# Fitting a nanobody to a bacterial toxin

A helical surface that mixes oily side chains with charged and polar ones poses a chemical problem: a binder has to cover the hydrocarbon without leaving polar groups cut off from water and unpaired. Here that surface belonged to a toxin from Gammaproteobacteria, and the binder was a 117-residue nanobody.

Target sequence: MYELSEAAAKDIEQILQRSIVDFGLAQTEIYFHSLKTCLELLGENPGMGGGADDIRQGYRRFAHESHVIFYRASEQGILVVRILHKRMDANKHIEK

Starting nanobody: QVQLQESGGGLVQPGGSLRLSCAASGSISSLFLMGWYRQAPGKQRELVAAITSGGTPDYADSVKGRFTISRDNAKNTVYLQMNSLKPEDTAVYYCTAIDYRTLEEYWGQGTQVTVSS

Modelled complex:
Amino acid sequence: MYELSEAAAKDIEQILQRSIVDFGLAQTEIYFHSLKTCLELLGENPGMGGGADDIRQGYRRFAHESHVIFYRASEQGILVVRILHKRMDANKHIEK
Amino acid sequence: QVQLQESGGGLVQPGGSLRLSCAASGSISSLFLMGWYRQAPGKQRELVAAITSGGTPDYADSVKGRFTISRDNAKNTVYLQMNSLKPEDTAVYYCTAIDYRTLEEYWGQGTQVTVSS
């Protein structure tokens, strides 16, 4: 089980919109399902990612394709905090 | 929850036209991408066309120039205008939508399009 923060949902919308423009619908559909599968796995296995306590205590991170998923554990799985391109500075984009 | 209702399918001669409609209802405020898949007997389902909430369309190569997708946000309805139909366009056409806040993918029940002489 996974839940998306409002910021993470917005991140996904922007990622999908960019992908349609840059790569087209077929490739975007593949990426969408791959991302959803990854989030489901993280929800079943919250410890899969590496620690991200350098960003905020209790946060974890997991790389997926060109993005990094930042999340924390929750009672029913994970809460996804942000999904950022791996070249972004997470400290500038994640509130502490 | 989102419900999708297709209409407009039927039997048409080669070279003919049909217009499919898909009306969305329910919790529709975060629907990002709406579109159409089709599945012919014995074949895998394939993406035909889709359109973003901002009106950006894209098409499978097999239908470019013949099919046009459009969206009426006031009616929460997506249309597929199918022109110059060929027998290979025969399939069940499914409306789909993606909600970006939940990552849920919604499907209609499908509408049959048959192109034969």

All structures and binding effects below were computed, so they are plausible estimates rather than measurements. Numbering runs sequentially along each chain, with no antibody scheme. Each trial mutated the best nanobody so far, called the parent.

1. Carrying Thr56→Ser and Arg101→Val, the nanobody was predicted to bind less well than the parent. In the CDR2 loop, Ser56 gave up a faint contact with target Gln17. In CDR3, Val101 still grazed target Leu4 and Ala9 but no longer reached Glu6. Removing a positive charge near that acid may have hurt, though neither mutation was tested alone.

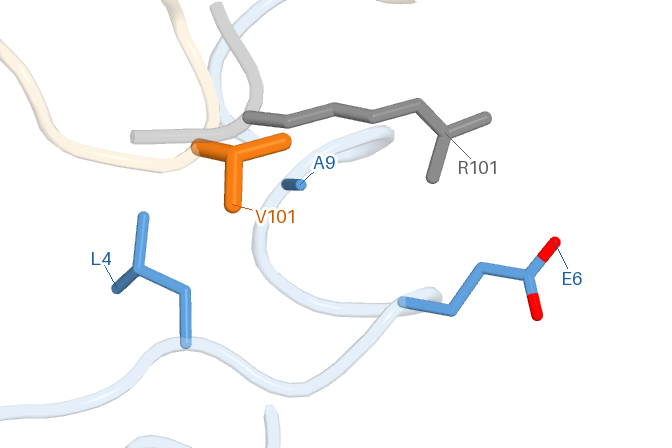
Arg101→Val beside target Leu4, Glu6 and Ala9, with the old side chain gray, the new one orange and target residues blue. These views use one predicted model apiece and draw its polar contacts as dashes; the text goes by what most predictions agree on, which may be fewer bonds.

2. With Thr56→Ile and Arg101→Lys, modelled affinity roughly matched the parent's. Ile56 brushed target Ile20 and Val21 as well as Gln17, while Lys101 traded arginine's glancing contacts for packing against target Ala9. Preserving bulk at 56 and charge at 101 may have made the pair tolerable, but it was not kept.

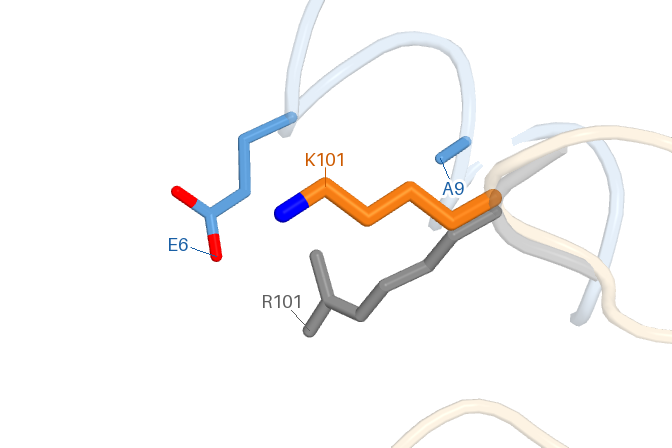
Arg101→Lys with target Glu6 and Ala9.

3. The Glu105→Arg variant was predicted to bind about as well as the parent. The CDR3 glutamate had hydrogen-bonded to target His33 while sitting near the like charge of target Glu29. Arginine made a salt bridge with Glu29 but lost the hydrogen bond, perhaps an even exchange. The parent stayed.

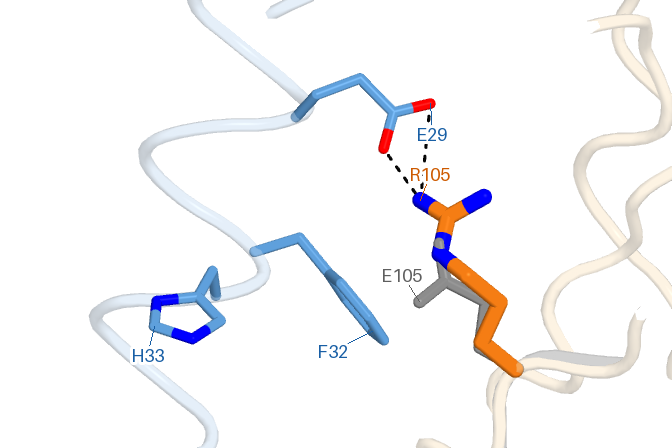
Glu105→Arg with target Glu29, Phe32 and His33.

4. Compared with the parent, the binder carrying Pro57→Ile, Asp58→Glu and Glu105→Arg showed a computed gain in affinity. Arg105 again paired with target Glu29. In CDR2, Glu58 lay against target Leu25 and hydrogen-bonded to its backbone, as aspartate had, while position 57 made no lasting contact either way. Since Arg105 alone had been neutral, the CDR2 changes probably contributed, though the contacts did not show how. All three were kept.

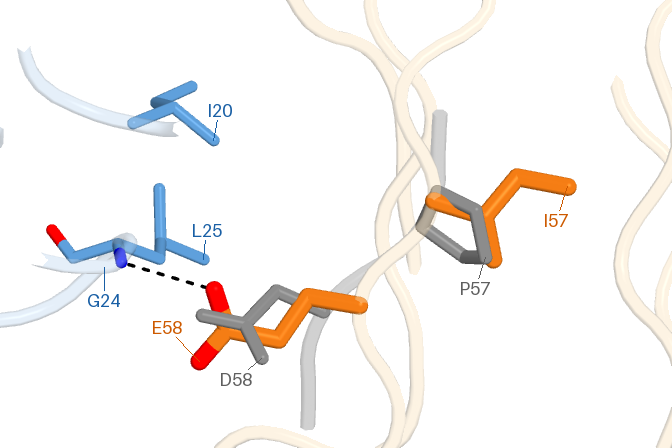
Asp58→Glu and Pro57→Ile with target Ile20, Gly24 and Leu25.

5. Thr102→Ala registered as a possible affinity gain in the predictions and was carried forward. This CDR3 threonine had made a backbone hydrogen bond to target Lys36, whereas alanine only skimmed target Tyr2 and Lys36. The contacts did not explain the improvement.

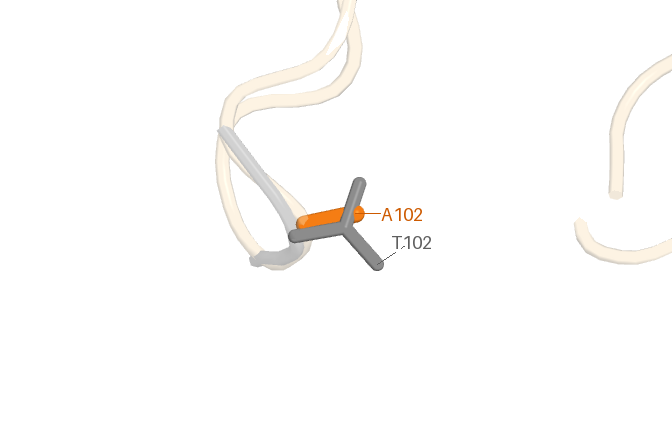
Thr102→Ala, with no target residue close enough to be drawn.

6. Carrying Tyr100→Gln, the binder was predicted to be severely impaired relative to the parent. The CDR3 tyrosine had rested on target Ala9 and Glu13. Glutamine stayed against Glu13 and hydrogen-bonded to it but left Ala9, and binder Thr52 and Thr56 lost their hydrogen bonds to target Gln17. A broad ring apparently suited this stretch of helix better than a flexible amide.

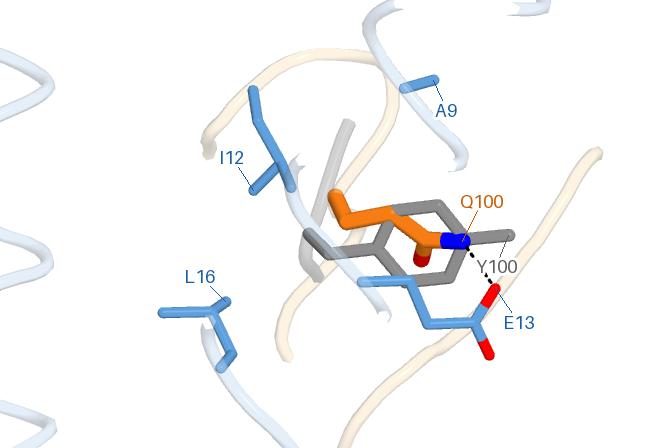
Tyr100→Gln with target Ala9, Ile12, Glu13 and Leu16.

7. With Ile98→Met, modelled affinity rose above the parent's. Isoleucine in this CDR3 position had packed against target Phe32, and methionine reached both that ring and target Glu29. The binder's own Phe32, in CDR1, also came to meet target Phe32. The longer, unbranched side chain probably let this cluster fit more closely, and Met98 joined the parent.

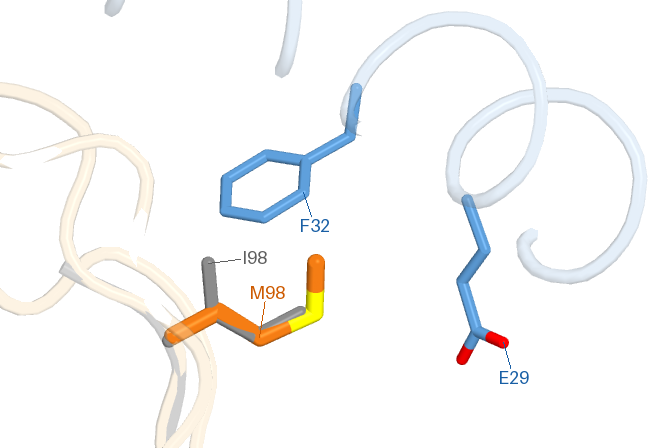
Ile98→Met with target Glu29 and Phe32.

8. The variant with Ser29→Gly and Met98→Ile was predicted to bind worse and was dropped. Binder position 29, in CDR1, had no persistent contact before or after. Restoring isoleucine undid the packing against target Glu29 and the meeting of the two phenylalanines, and binder Tyr37 lost its hydrogen bond to Glu29. This mirrored trial 7, although glycine's flexibility may also have mattered.

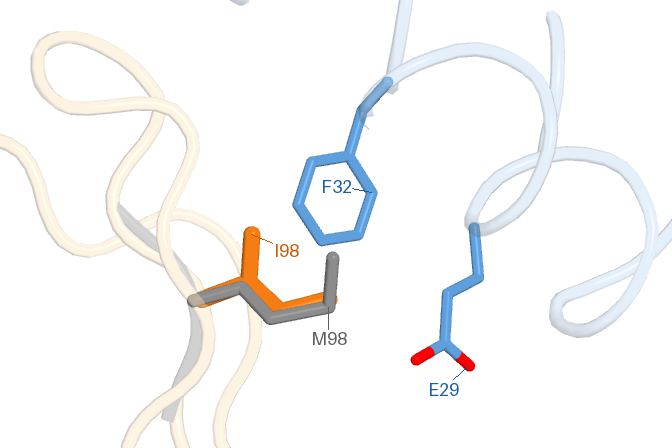
Met98→Ile with target Glu29 and Phe32.

9. Compared with the parent, the binder carrying Met98→Leu, Tyr100→Met and Leu103→Glu showed a large computed loss of affinity. Leu98 held target Phe32 but not Glu29, and Met100 exchanged target Ala9 for Ile12 and Phe32. Leu103 had nestled among target Ile12, Phe32, Leu35 and Lys36. Glutamate there bonded to target Tyr2 and formed a salt bridge with Lys36, but left the hydrophobic residues and approached the like charge of target Glu40. Abandoning that oily patch was plausibly costly, though the three CDR3 effects could not be separated.

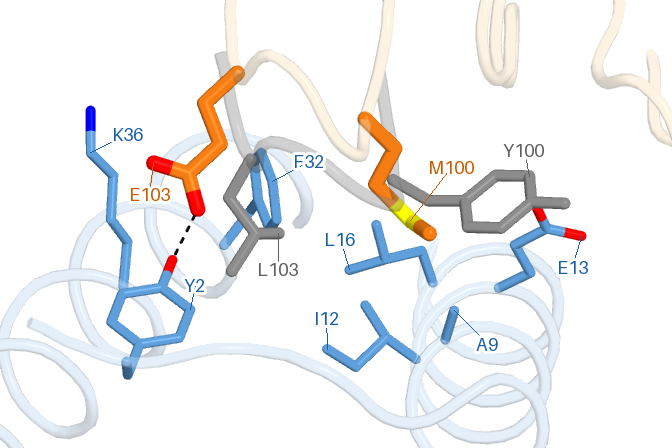
Leu103→Glu and Tyr100→Met with target residues including Tyr2, Ile12, Glu13, Phe32 and Lys36.

10. Phe32→Ser, Thr56→Ala and Arg101→Leu together were flagged for a large predicted loss of affinity. Binder Phe32 had covered target Leu16, Ile20 and Phe32, and Thr56 had leaned on target Ile20. Neither smaller replacement kept hold of the toxin. Leu101 lay against target Ala9 but gave up arginine's salt bridge with target Glu6. The missing ring was a likely cause, but any of the three could have contributed.

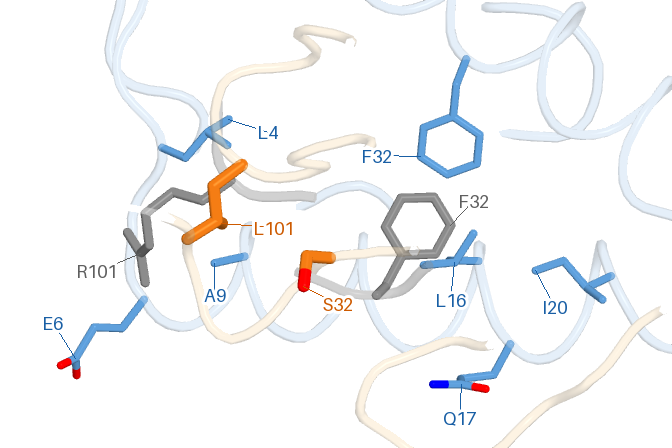
Phe32→Ser and Arg101→Leu with target residues including Glu6, Ala9, Leu16, Ile20 and Phe32.

11. Carrying Leu31→Ile and Asp99→Glu, the binder improved on the parent in predicted binding, and both mutations were kept. Position 31 in CDR1 remained without a stable contact, and position 99 in CDR3 still only grazed target Phe32. However, binder Arg101 and Ala102 gained backbone hydrogen bonds to target Tyr2, suggesting an indirect effect on how CDR3 sat.

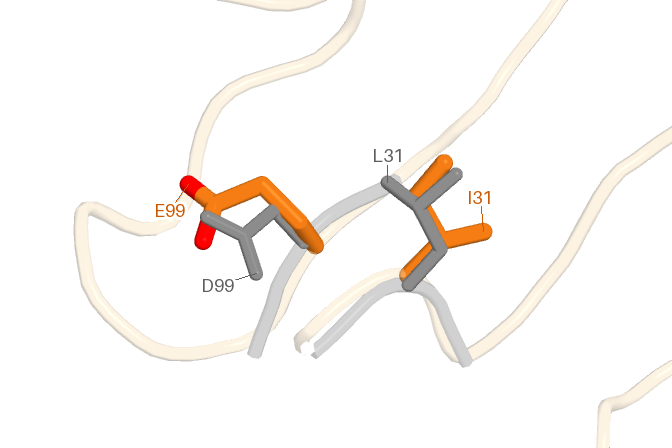
Asp99→Glu and Leu31→Ile, with no target residue close enough to be drawn.

12. With Ser53→Ala, modelled affinity was about level with that of the parent, which was retained. The CDR2 serine had hydrogen-bonded to target Gln17, and alanine merely brushed it. That bond was apparently worth little, as often happens when water can substitute.

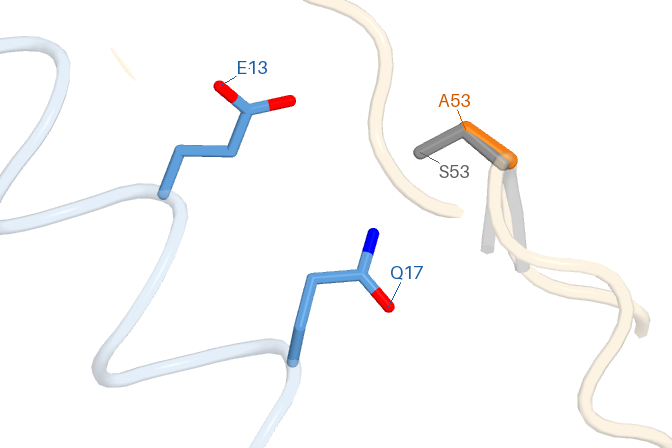
Ser53→Ala with target Glu13 and Gln17.

13. The variant with Glu99→Leu and Tyr100→His was predicted to bind far worse than the parent. Position 99 stayed at the fringe of target Phe32. His100 kept target Glu13 but lost Ala9, and the binder and target Phe32 rings parted. The resemblance to trial 6 pointed to the loss of tyrosine, although Leu99 could also have disturbed the loop.

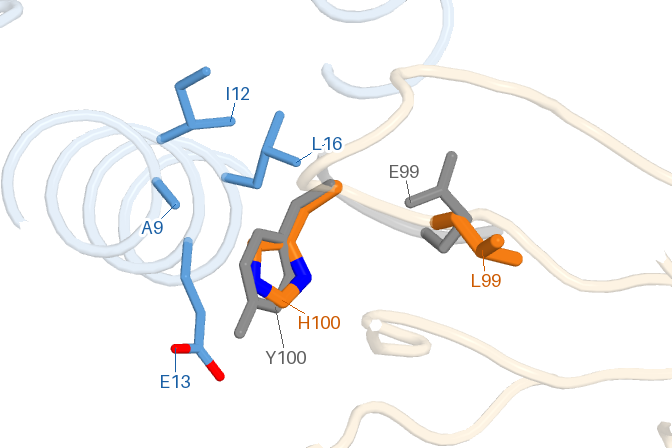
Tyr100→His and Glu99→Leu with target Ala9, Ile12, Glu13 and Leu16.

14. Compared with the parent, the binder carrying Ser53→Arg showed essentially no change in computed affinity. Arginine replaced the hydrogen bond to target Gln17 with a salt bridge to target Glu13, and binder Thr52 also lost its bond to Gln17. The new charge pair may only have offset those losses, and it was not adopted.

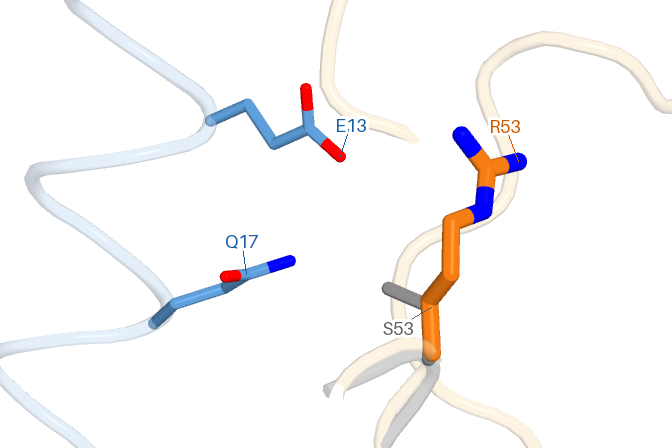
Ser53→Arg with target Glu13 and Gln17.

15. Phe32→Met registered as a large predicted drop in affinity. Methionine still met target Leu16 and Phe32 but reached Ile12 in place of Ile20. Binder Leu33 also lost target Leu25, and binder Thr52 lost target Gln17 and Ile20. Hydrophobicity alone seemed insufficient here, and the rigid ring may have helped position its neighbours.

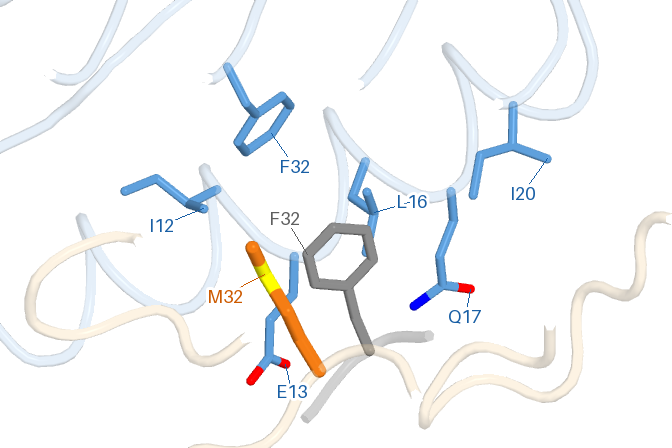
Phe32→Met with target Ile12, Glu13, Leu16, Gln17, Ile20 and Phe32.

16. Carrying Ser53→Asn and Gly54→Arg, the binder was about unchanged in predicted binding, so the parent stood. Asn53 preserved the hydrogen bond to target Gln17. Where glycine had only skimmed that residue, Arg54 lay against it and formed a salt bridge with target Glu13. The cost of ordering and desolvating arginine may have cancelled the benefit.

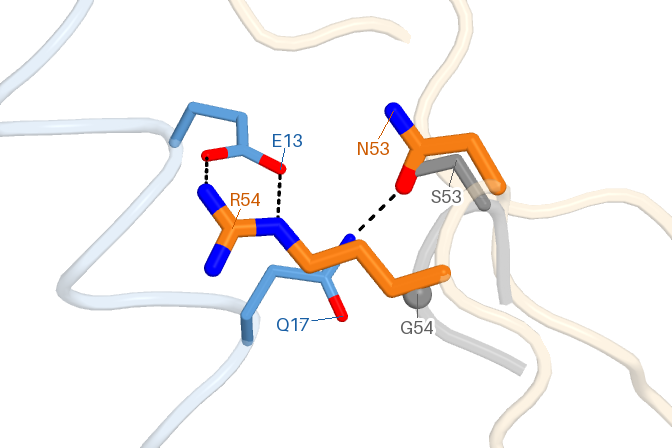
Ser53→Asn and Gly54→Arg with target Glu13 and Gln17.

The best design emerged from trial 11 and was predicted to bind far better than the starting nanobody, with a confidently modelled interface. It carried Leu31→Ile, Pro57→Ile, Asp58→Glu, Ile98→Met, Asp99→Glu, Thr102→Ala and Glu105→Arg.

Final nanobody: QVQLQESGGGLVQPGGSLRLSCAASGSISSIFLMGWYRQAPGKQRELVAAITSGGTIEYADSVKGRFTISRDNAKNTVYLQMNSLKPEDTAVYYCTAMEYRALERYWGQGTQVTVSS

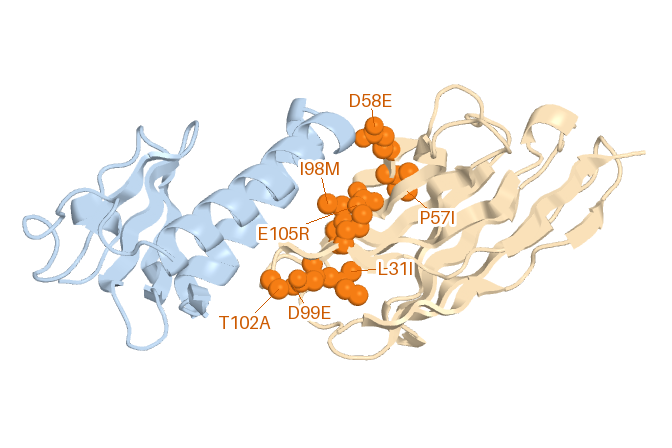
The final complex, with the target pale blue, the binder pale orange and side chains that differ from the start as orange spheres.

Against this toxin, the predictions favored well-shaped hydrophobic cover. The clearest preferences were phenylalanine at binder position 32, over target Leu16, Ile20 and Phe32; tyrosine at 100, over target Ala9 and Glu13; and methionine at 98, against target Glu29 and Phe32. Leucine at 103 probably belonged with them, although it was only changed alongside other residues.

Around that core, the favored design placed Leu33, Leu47 and Glu58 against target Leu25 and offered CDR3 backbone hydrogen bonds to target Tyr2 and Lys36. Its Arg101, Glu104 and Arg105 complemented the charges of target Glu6, Lys36 and Glu29, respectively. Binder position 53 tolerated small, polar and charged side chains, and adding a salt bridge at 53, 54 or 105 was not enough to raise predicted affinity. The predictions argued most strongly against replacing either central aromatic with something smaller or more flexible, and more tentatively against putting an acid at 103 or removing the positive charge at 101.